Biochemist: What stands out on this target is a tryptophan in a helix, next to a second tryptophan and with arginines close by. The target is phytoene synthase from Sphingomonadales, perhaps only one domain of it, and the binder is a nanobody. Residues are numbered straight along each chain, not by an antibody scheme.

Target sequence: MQNLPREDIDCLSPPERLALAYATRRGRAAWEAFFLFERRLAETARPGREPLMIQLRLAWWRDRLAEPVERWPVSEPTLARLHAWGEHRSHLSSLVDGWEASVVGEDGGAALSSARVNAFAALAALLGETSLDDVRRAAQDLVSPSEATARSPRLSRAMRPLAVLRALAVRSAQGRPATPLADMAHVIRIGILGR

Starting binder: QVQLQESGGGLEQPGGSLRLSCATSGVLSDVMFMGWYRQAPGKQRELVATFIDEDKPYYADFVEGRFTISRDNAKNTVYLQMNGLRPEDTAVYYCHADGWSRSELRNVDYWGQGTQVTVSS

Predicted starting complex, target first:
């Protein structure tokens, strides 16, 4: 992927792109892969698509995550990025299960929310983080921002993108009118300080 | 832009056979699944058969071994061989391709215009 256009990264949401600005150089590929994979699954399971086809596509992803990476089709762009997860990729299978539960099982998104928290913890472990409890609390705030406590968990430099995502989600849940400058200043402060 | 064109529909007797073809044109570089759906009057569109990997087919339960999906990559064409036709197979049959747009990060569904299959009662 050297010197190729980064068109898939450029199409991530503004919060994801802003969070990526705070990724460490060593962690950037794993963060990019994570965001793109989440987007790929969300599109696979998008409401209005036929449930059987959703299940078949989710099963395809589940099978890819379970098999050796050497068997992956070389032309699939999301799998190409998921090489950055290496052996930690198995922790992403619960995201697939969570999407299936939310669409077919109609569990209100509970399994998916838990899977996202676990995926952030797995990413933290991949990046060498030892403080997984703080990562899980920040991720819980991200997936349930209206229930977030006022005290932000302190996150390491490697996990600053999560701190940024949490801050944006909590501000949005508080109903604050978006002023781009004020939001930017708050996010920059969070990205620098880790909380 | 992907375009799909079905052919091969028609009127048949119970127990008869038809072979549907779906010719594709345009760029198919990110197509994952390709196959066939059908829609009877007043019913929802339903999956009949699809490739779920390059050469691995999946069939709906109601097919019961009567239909076979195949492809000719040199002609960019997918086929549905329909044997043992029954009146309940009467429907418009649609070719479908499931693509991925890297520039939009979205799944894109491509549909043909459909071909009518009618099995007399």
């Amino acid at each position: 992927m050297q010197n190729l256009p980064r068109e898939d990264i450029d199409c991530l949401s503004p919060p994801e792109r802003l969070a990526l600005a705070y990724a460490t150089r060593r962690g950037r590929a794993a963060w990019e892969a994570f965001f793109l994979f989440e987007r790929r699954l969300a599109e696979t399971a998008r409401p209005g698509r036929e449930p059987l086809m959703i299940q078949l596509r989710l099963a395809w992803w589940r099978d890819r995550l379970a098999e050796p990476v050497e068997r992956w089709p070389v032309s699939e762009p999301t799998l190409a990025r998921l090489h950055a997860w290496g052996e930690h990729r198995s922790h992403l299978s619960s995201l697939v299960d969570g999407w299936e539960a939310s669409v077919v099982g109609e569990d209100g998104g509970a399994a998916l929310s838990s899977a996202r928290v676990n995926a952030f913890a797995a990413l933290a472990a991949l990046l060498g983080e030892t403080s997984l409890d703080d990562v899980r609390r920040a991720a819980q705030d991200l997936v349930s921002p209206s229930e977030a406590t006022a005290r932000s968990p302190r996150l390491s430099r490697a996990m600053r993108p999560l701190a940024v995502l949490r801050a944006l989600a909590v501000r949005s849940a508080q109903g604050r009118p978006a002023t781009p400058l004020a939001d930017m200043a708050h996010v920059i402060r969070i990205g620098i300080l880790g909380r | 832009q992907v375009q799909l064109q079905e052919s091969g529909g028609g009127l048949e007797q119970p127990g008869g056979s038809l072979r549907l073809s779906c010719a594709t044109s345009g760029v198919l570089s990110d197509v994952m699944f390709m196959g066939w759906y059908r829609q009877a009057p007043g019913k929802q569109r339903e999956l009949v058969a699809t490739f779920i990997d390059e050469d691995k087919p999946y069939y709906a339960d109601f097919v019961e071994g009567r239909f076979t999906i195949s492809r000719d990559n040199a002609k960019n064409t997918v086929y549905l061989q329909m044997n043992g036709l029954r009146p309940e197979d009467t429907a418009v049959y649609y070719c479908h391709a499931d693509g991925w747009s890297r520039s939009e990060l979205r799944n894109v569904d491509y549909w043909g215009q459909g071909t009518q299959v009618t099995v007399s009662s």

How does the binder meet that tryptophan, W60?

Structural biologist: In the model, the binder's M32, in CDR1, rests against the target's W60. CDR2 covers nearby greasy helix residues, and CDR3 reaches over a more charged stretch. Everything here, shapes and binding outcomes alike, is computed; nothing has been measured.

Biochemist: First step. Judge the variant with F to L at position 33 in CDR1 and L to V at position 105 in CDR3: does predicted binding to the target drop?

Structural biologist: Yes, it is predicted to drop, and by a lot. In the starting design, F33 lies against the target's L56 and R57, while L105 sits among D8, C11, L12 and L36. The variant gives no reliable pose, so its new contacts can't be read. Both edits shrink a hydrophobic side chain, which probably costs packing, but the two can't be separated. The start remains the current lead.

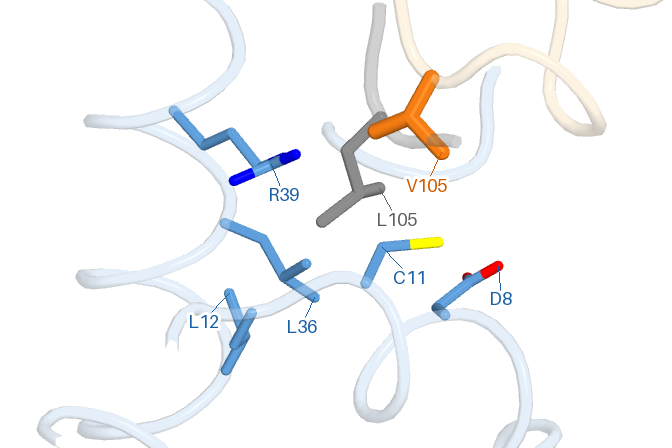
L to V at position 105, with the old side chain gray, the new one orange, and target residues D8, C11, L12, L36 and R39 blue. Only one of the repeated predictions is pictured each time, with dashes for its possible hydrogen bonds; the discussion ignores those that don't recur across predictions.

Biochemist: Consider Y to K at position 58 in CDR2 with W to R at position 100 in CDR3. Is that predicted to raise, lower, or preserve binding to the target?

Structural biologist: Lower it, by a wide margin. Y58 covers the target's L52 and L56, and W100 lies against R40 and E43. Again the variant has no dependable pose. Both edits swap an aromatic ring for a positive charge, likely a poor match for leucines at 58 and for R40 at 100. The lead is unchanged.

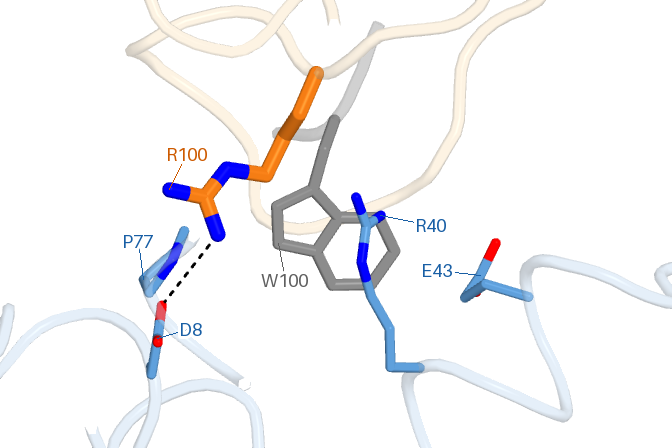
W to R at position 100, shown with target residues D8, R40, E43 and P77.

Biochemist: Would R to T at position 102 and R to E at position 106, both in CDR3, tighten or loosen the predicted grip on the target?

Structural biologist: Tighten it, clearly, so both edits carry forward. R102 had a salt bridge with the target's D8, and T102 keeps only faint contacts there. R106 lay along E43 but close to R46, a like charge. E106 instead forms salt bridges with R46 and R49, though it now has E43 as its like-charged neighbor. Relieving the arginine clash with R46 probably helps. The binder also shifts, and W100 now meets W60 and P73.

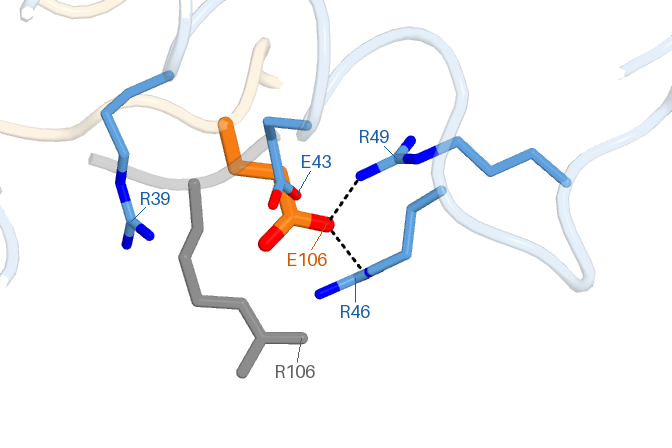
R to E at position 106, shown with target residues R39, E43, R46 and R49.

Biochemist: Would ordering F to M at position 33 in CDR1 with S to D at position 103 in CDR3 give me a better binder than the current lead?

Structural biologist: No, a worse binder is predicted. F33 now touches the target's M53, L56, R57 and W60; M33 keeps the first three but loses W60. At 103, serine grazes E7 and C11, and aspartate only grazes R6. Losing an aromatic ring beside W60 may contribute, but the paired edit clouds that. Neither edit is kept.

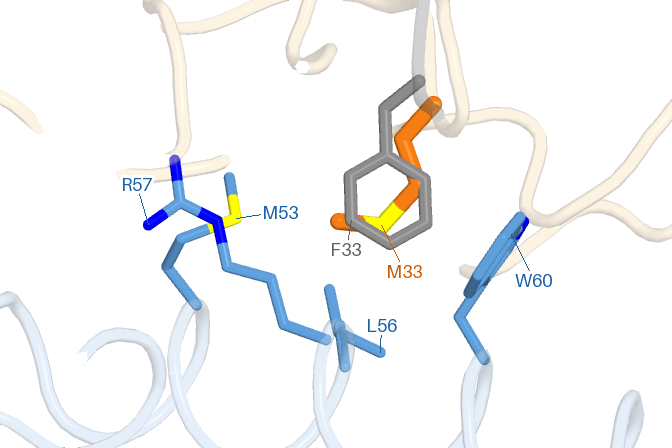
F to M at position 33, shown with target residues M53, L56, R57 and W60.

Biochemist: We are deciding which designs to keep, so should the variant with D to G at position 53 and K to R at position 56, both in CDR2, bind worse than the current lead?

Structural biologist: No, it is predicted to bind better, and both edits are carried forward. D53 gives up a salt bridge with the target's R64, and G53 makes only light contact near W60 and R64. K56 had no lasting partner, whereas R56 forms a salt bridge with D63. That new charge pair plausibly outweighs the lost one, though the edits were not tested apart.

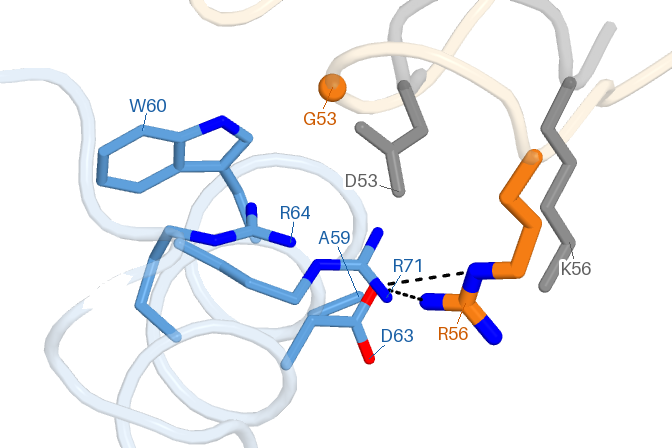
D to G at position 53 and K to R at position 56, shown with target residues A59, W60, D63, R64 and R71.

Biochemist: Claim: the variant with I to L at position 52 in CDR2 and E to W at position 106 in CDR3 is a better binder than the current lead. Agree or disagree?

Structural biologist: Disagree; it is predicted to bind much worse. I52 sits on the target's L56 and W60, and L52 holds only L56. E106 had salt bridges with R46 and R49, while W106 just leans on E43. The contacts lost at both positions could matter, but nothing here shows which edit does the damage. The lead stands.

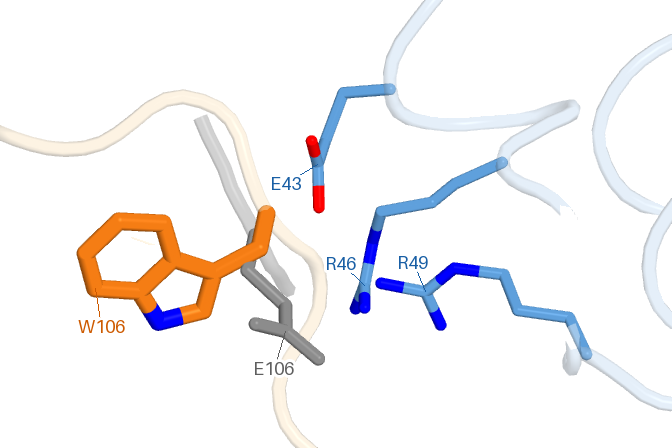
E to W at position 106, shown with target residues E43, R46 and R49.

Biochemist: Judge the variant with M to W at position 32 in CDR1 and D to Y at position 98 in CDR3: does predicted binding to the target drop?

Structural biologist: Yes, it drops sharply in the prediction. M32 touches the target's R57, W60 and W61; W32 keeps both tryptophans and adds E76, but leaves R57. D98 has a salt bridge with R57, and Y98 merely lies against it. Losing that charge pair is a likely cost, though the whole pose moves and W100 comes away from W60. Neither edit stays.

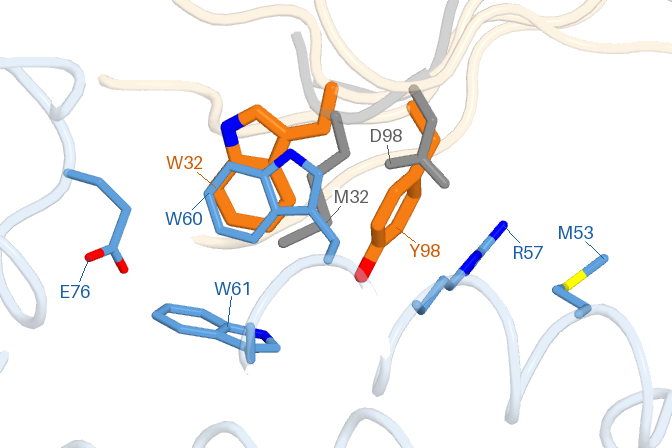
M to W at position 32 and D to Y at position 98, shown with target residues M53, R57, W60, W61 and E76.

Biochemist: Consider G to D at position 53 in CDR2, which restores the original residue, with L to N at position 105 in CDR3. Is it predicted to raise, lower, or preserve binding to the target?

Structural biologist: Lower it, heavily. L105 now nestles among the target's C11, R39, R40 and E43, and its backbone hydrogen-bonds to R40. G53 only brushes W60 and R64. The variant's pose is too uncertain to read new contacts. Asparagine is polar and likely fills leucine's place poorly, but the aspartate's share is unknown. The lead keeps G53 and L105.

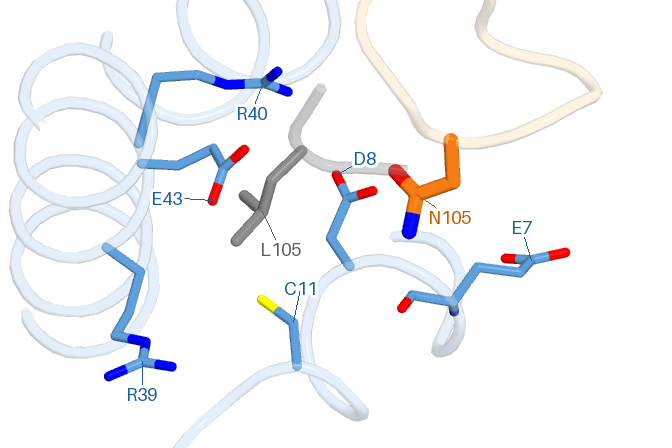
L to N at position 105, with the variant laid onto the earlier design's pose and target residues E7, D8, C11, R39, R40 and E43 shown.

Biochemist: Would V to F at position 31 in CDR1 and G to R at position 99 in CDR3 tighten or loosen the predicted grip on the target?

Structural biologist: Tighten it, so both edits join the current lead. The contacts don't explain why. V31 only skims the target's W60, and F31 has no lasting contact. Position 99 has none either before or after. The gain can't be assigned to either edit.

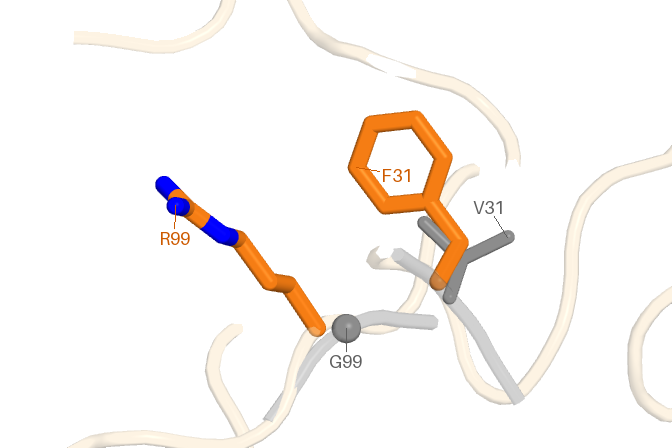
V to F at position 31 and G to R at position 99, with no target residue close enough to be drawn.

Biochemist: Would ordering G to S at position 53 in CDR2 with L to G at position 105 in CDR3 give me a better binder than the current lead?

Structural biologist: No, a worse binder is predicted. L105 loses its packing against the target's C11, R39 and R40 and its backbone hydrogen bond to R40; G105 just grazes E43. S53 makes slight contact with D63 and R64. W100 also lets go of W60, P73 and S75. The missing leucine side chain probably hurts, with serine's part unresolved. Both edits are dropped.

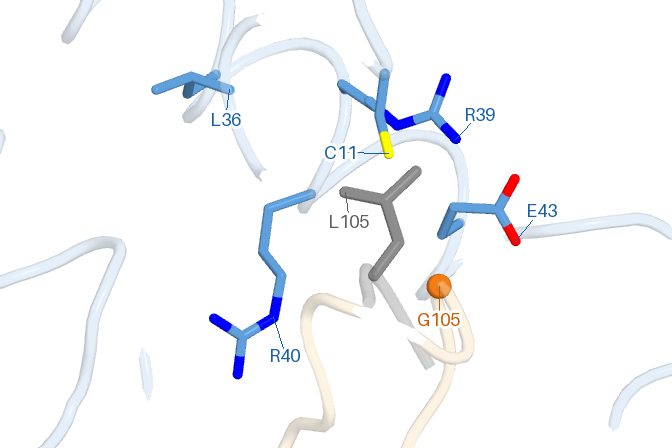
L to G at position 105, shown with target residues C11, L36, R39, R40 and E43.

Biochemist: For the same keep-or-discard decision, should the variant with F to R at position 33 in CDR1 and S to T at position 103 in CDR3 bind worse than the current lead?

Structural biologist: Yes, far worse than the lead, by prediction. F33 rests on the target's M53, L56 and R57. R33 loses that packing and sits near R57, so like charges probably repel. S103 barely met E7, and T103 meets nothing consistently. The pose shifts too, and W100 again loses W60, P73 and S75. The lead is unchanged.

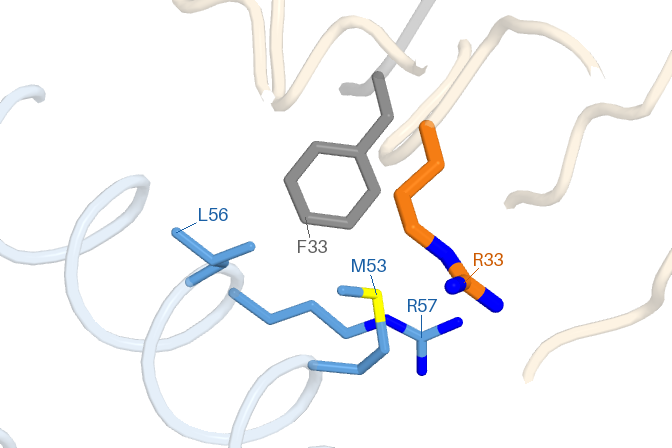
F to R at position 33, shown with target residues M53, L56 and R57.

Biochemist: Claim: the variant with F to G at position 33 in CDR1 and E to L at position 106 in CDR3 is a better binder than the current lead. Agree or disagree?

Structural biologist: Disagree; it's predicted to be about equal, so the lead stays. That is surprising from the contacts. G33 only grazes the target's R57, and L106 gives up the salt bridge with R46 for light contact with R39 and E43. The pose shifts, and framework residues Y37 and L47 gain M53 and L52. Those gains may compensate, but the contacts don't settle it.

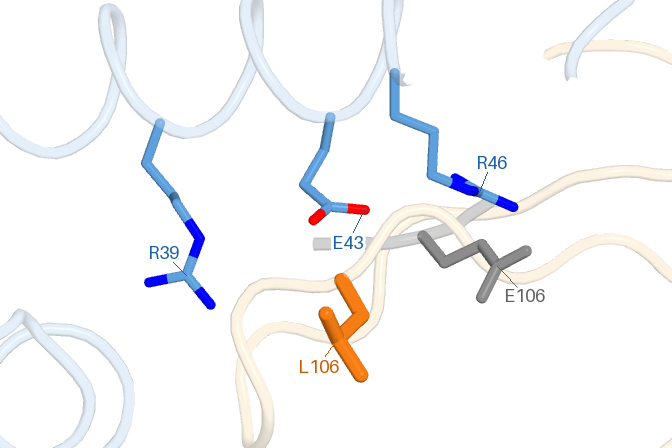
E to L at position 106, shown with target residues R39, E43 and R46.

Biochemist: Judge the variant with S to E at position 29 and F to D at position 33, both in CDR1: does predicted binding to the target drop?

Structural biologist: Yes, a large drop is predicted. D33 gains a salt bridge with the target's R57 and still touches M53, but loses L56. E29 adds a backbone hydrogen bond to S75, where S29 only skimmed P73. Elsewhere, D30 loses its hydrogen bond to S75 and D55 its salt bridge with R71. A charge beside M53 and L56 is probably unwelcome, though E29 may share the blame. Neither edit is adopted.

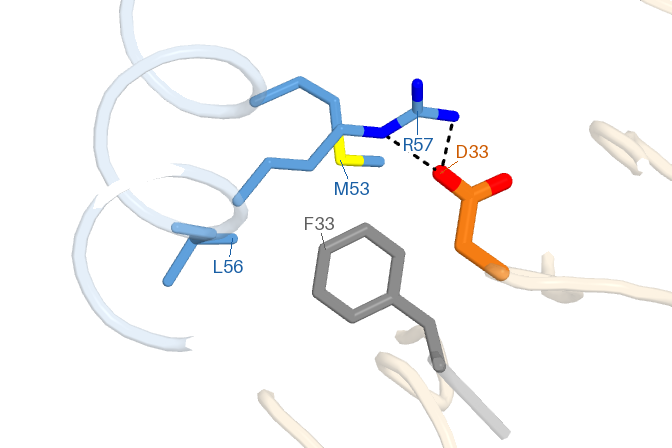
F to D at position 33, shown with target residues M53, L56 and R57.

Biochemist: Consider Y to F at position 58 in CDR2 with E to D at position 104 in CDR3. Is it predicted to raise, lower, or preserve binding to the target?

Structural biologist: Preserve it, so the lead does not change. F58 covers the target's L52 and L56 just as Y58 did, and residue 104 keeps its backbone hydrogen bond to R40. Both swaps are conservative: the ring remains at 58 and the acid at 104, which likely explains the tie.

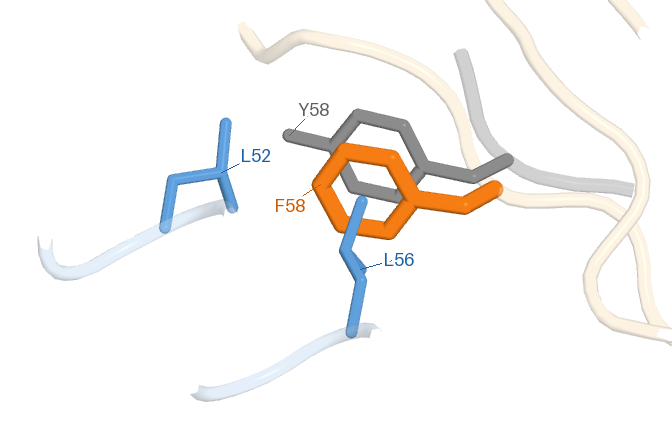
Y to F at position 58, shown with target residues L52 and L56.

Biochemist: Would D to S at position 30 in CDR1 and L to G at position 105 in CDR3 tighten or loosen the predicted grip on the target?

Structural biologist: Loosen it. D30's hydrogen bond to the target's S75 fades to slight contact with S30. G105 again loses the leucine's packing and the backbone hydrogen bond to R40. W100 swings from W60, P73 and S75 to R40 and P77. Lost hydrophobic packing at 105 is again a likely cause, but D30S may add to it. Both edits are rejected.

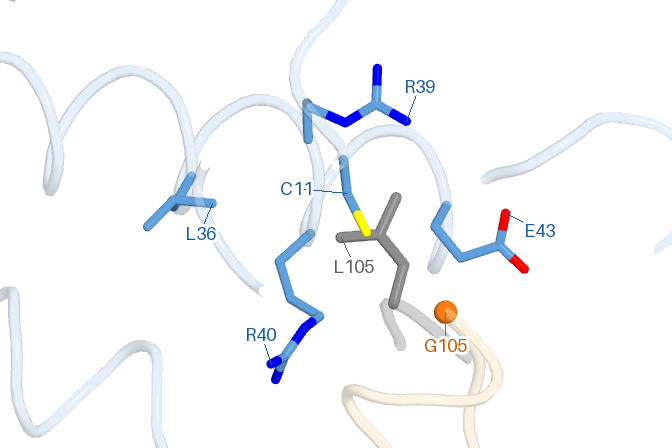
L to G at position 105, shown with target residues C11, L36, R39, R40 and E43.

Biochemist: So which design is best overall?

Structural biologist: The one carrying R102T, R106E, D53G, K56R, V31F and G99R. It is predicted to bind far better than the start, with a confidently modelled interface.

Final binder: QVQLQESGGGLEQPGGSLRLSCATSGVLSDFMFMGWYRQAPGKQRELVATFIGEDRPYYADFVEGRFTISRDNAKNTVYLQMNGLRPEDTAVYYCHADRWSTSELENVDYWGQGTQVTVSS

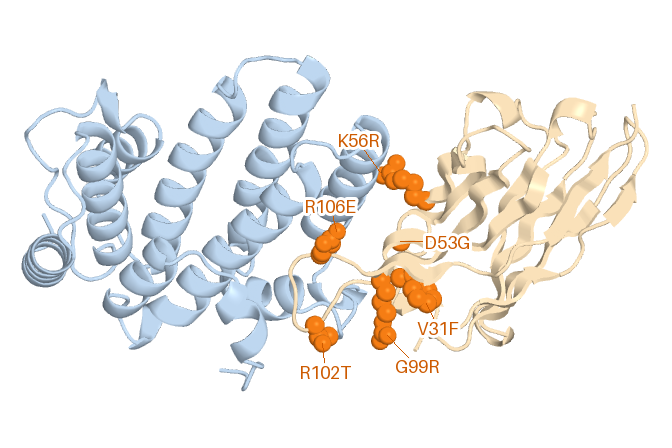
The whole final complex, target pale blue and binder pale orange, with side chains that differ from the start as orange spheres.

Biochemist: What does this target want from a binder?

Structural biologist: The predictions favor a greasy, aromatic core with charges matched around it. Keep leucine at 105: valine, asparagine and glycine all came in losing pairs. Keep an aromatic at 58, where phenylalanine is tolerated, and tryptophan at 100, which reaches the target's W60 and P73. At 33, avoid charge, since arginine and aspartate both came with large losses. Phenylalanine is the safe choice there, though glycine held even alongside E106L.

For charges, D98 suits the target's R57, R56 suits D63, and D30 suits S75 as a hydrogen-bond partner. At 106, avoid arginine near R46. Glutamate works, and leucine was tolerated in its pair, so the salt bridge may not be essential. Glycine at 53 belongs to the lead, but its own effect is unproven. So are those of F31 and R99, whose benefit has no visible contact behind it. Because every step joined two edits, these are leanings to test singly, not rules.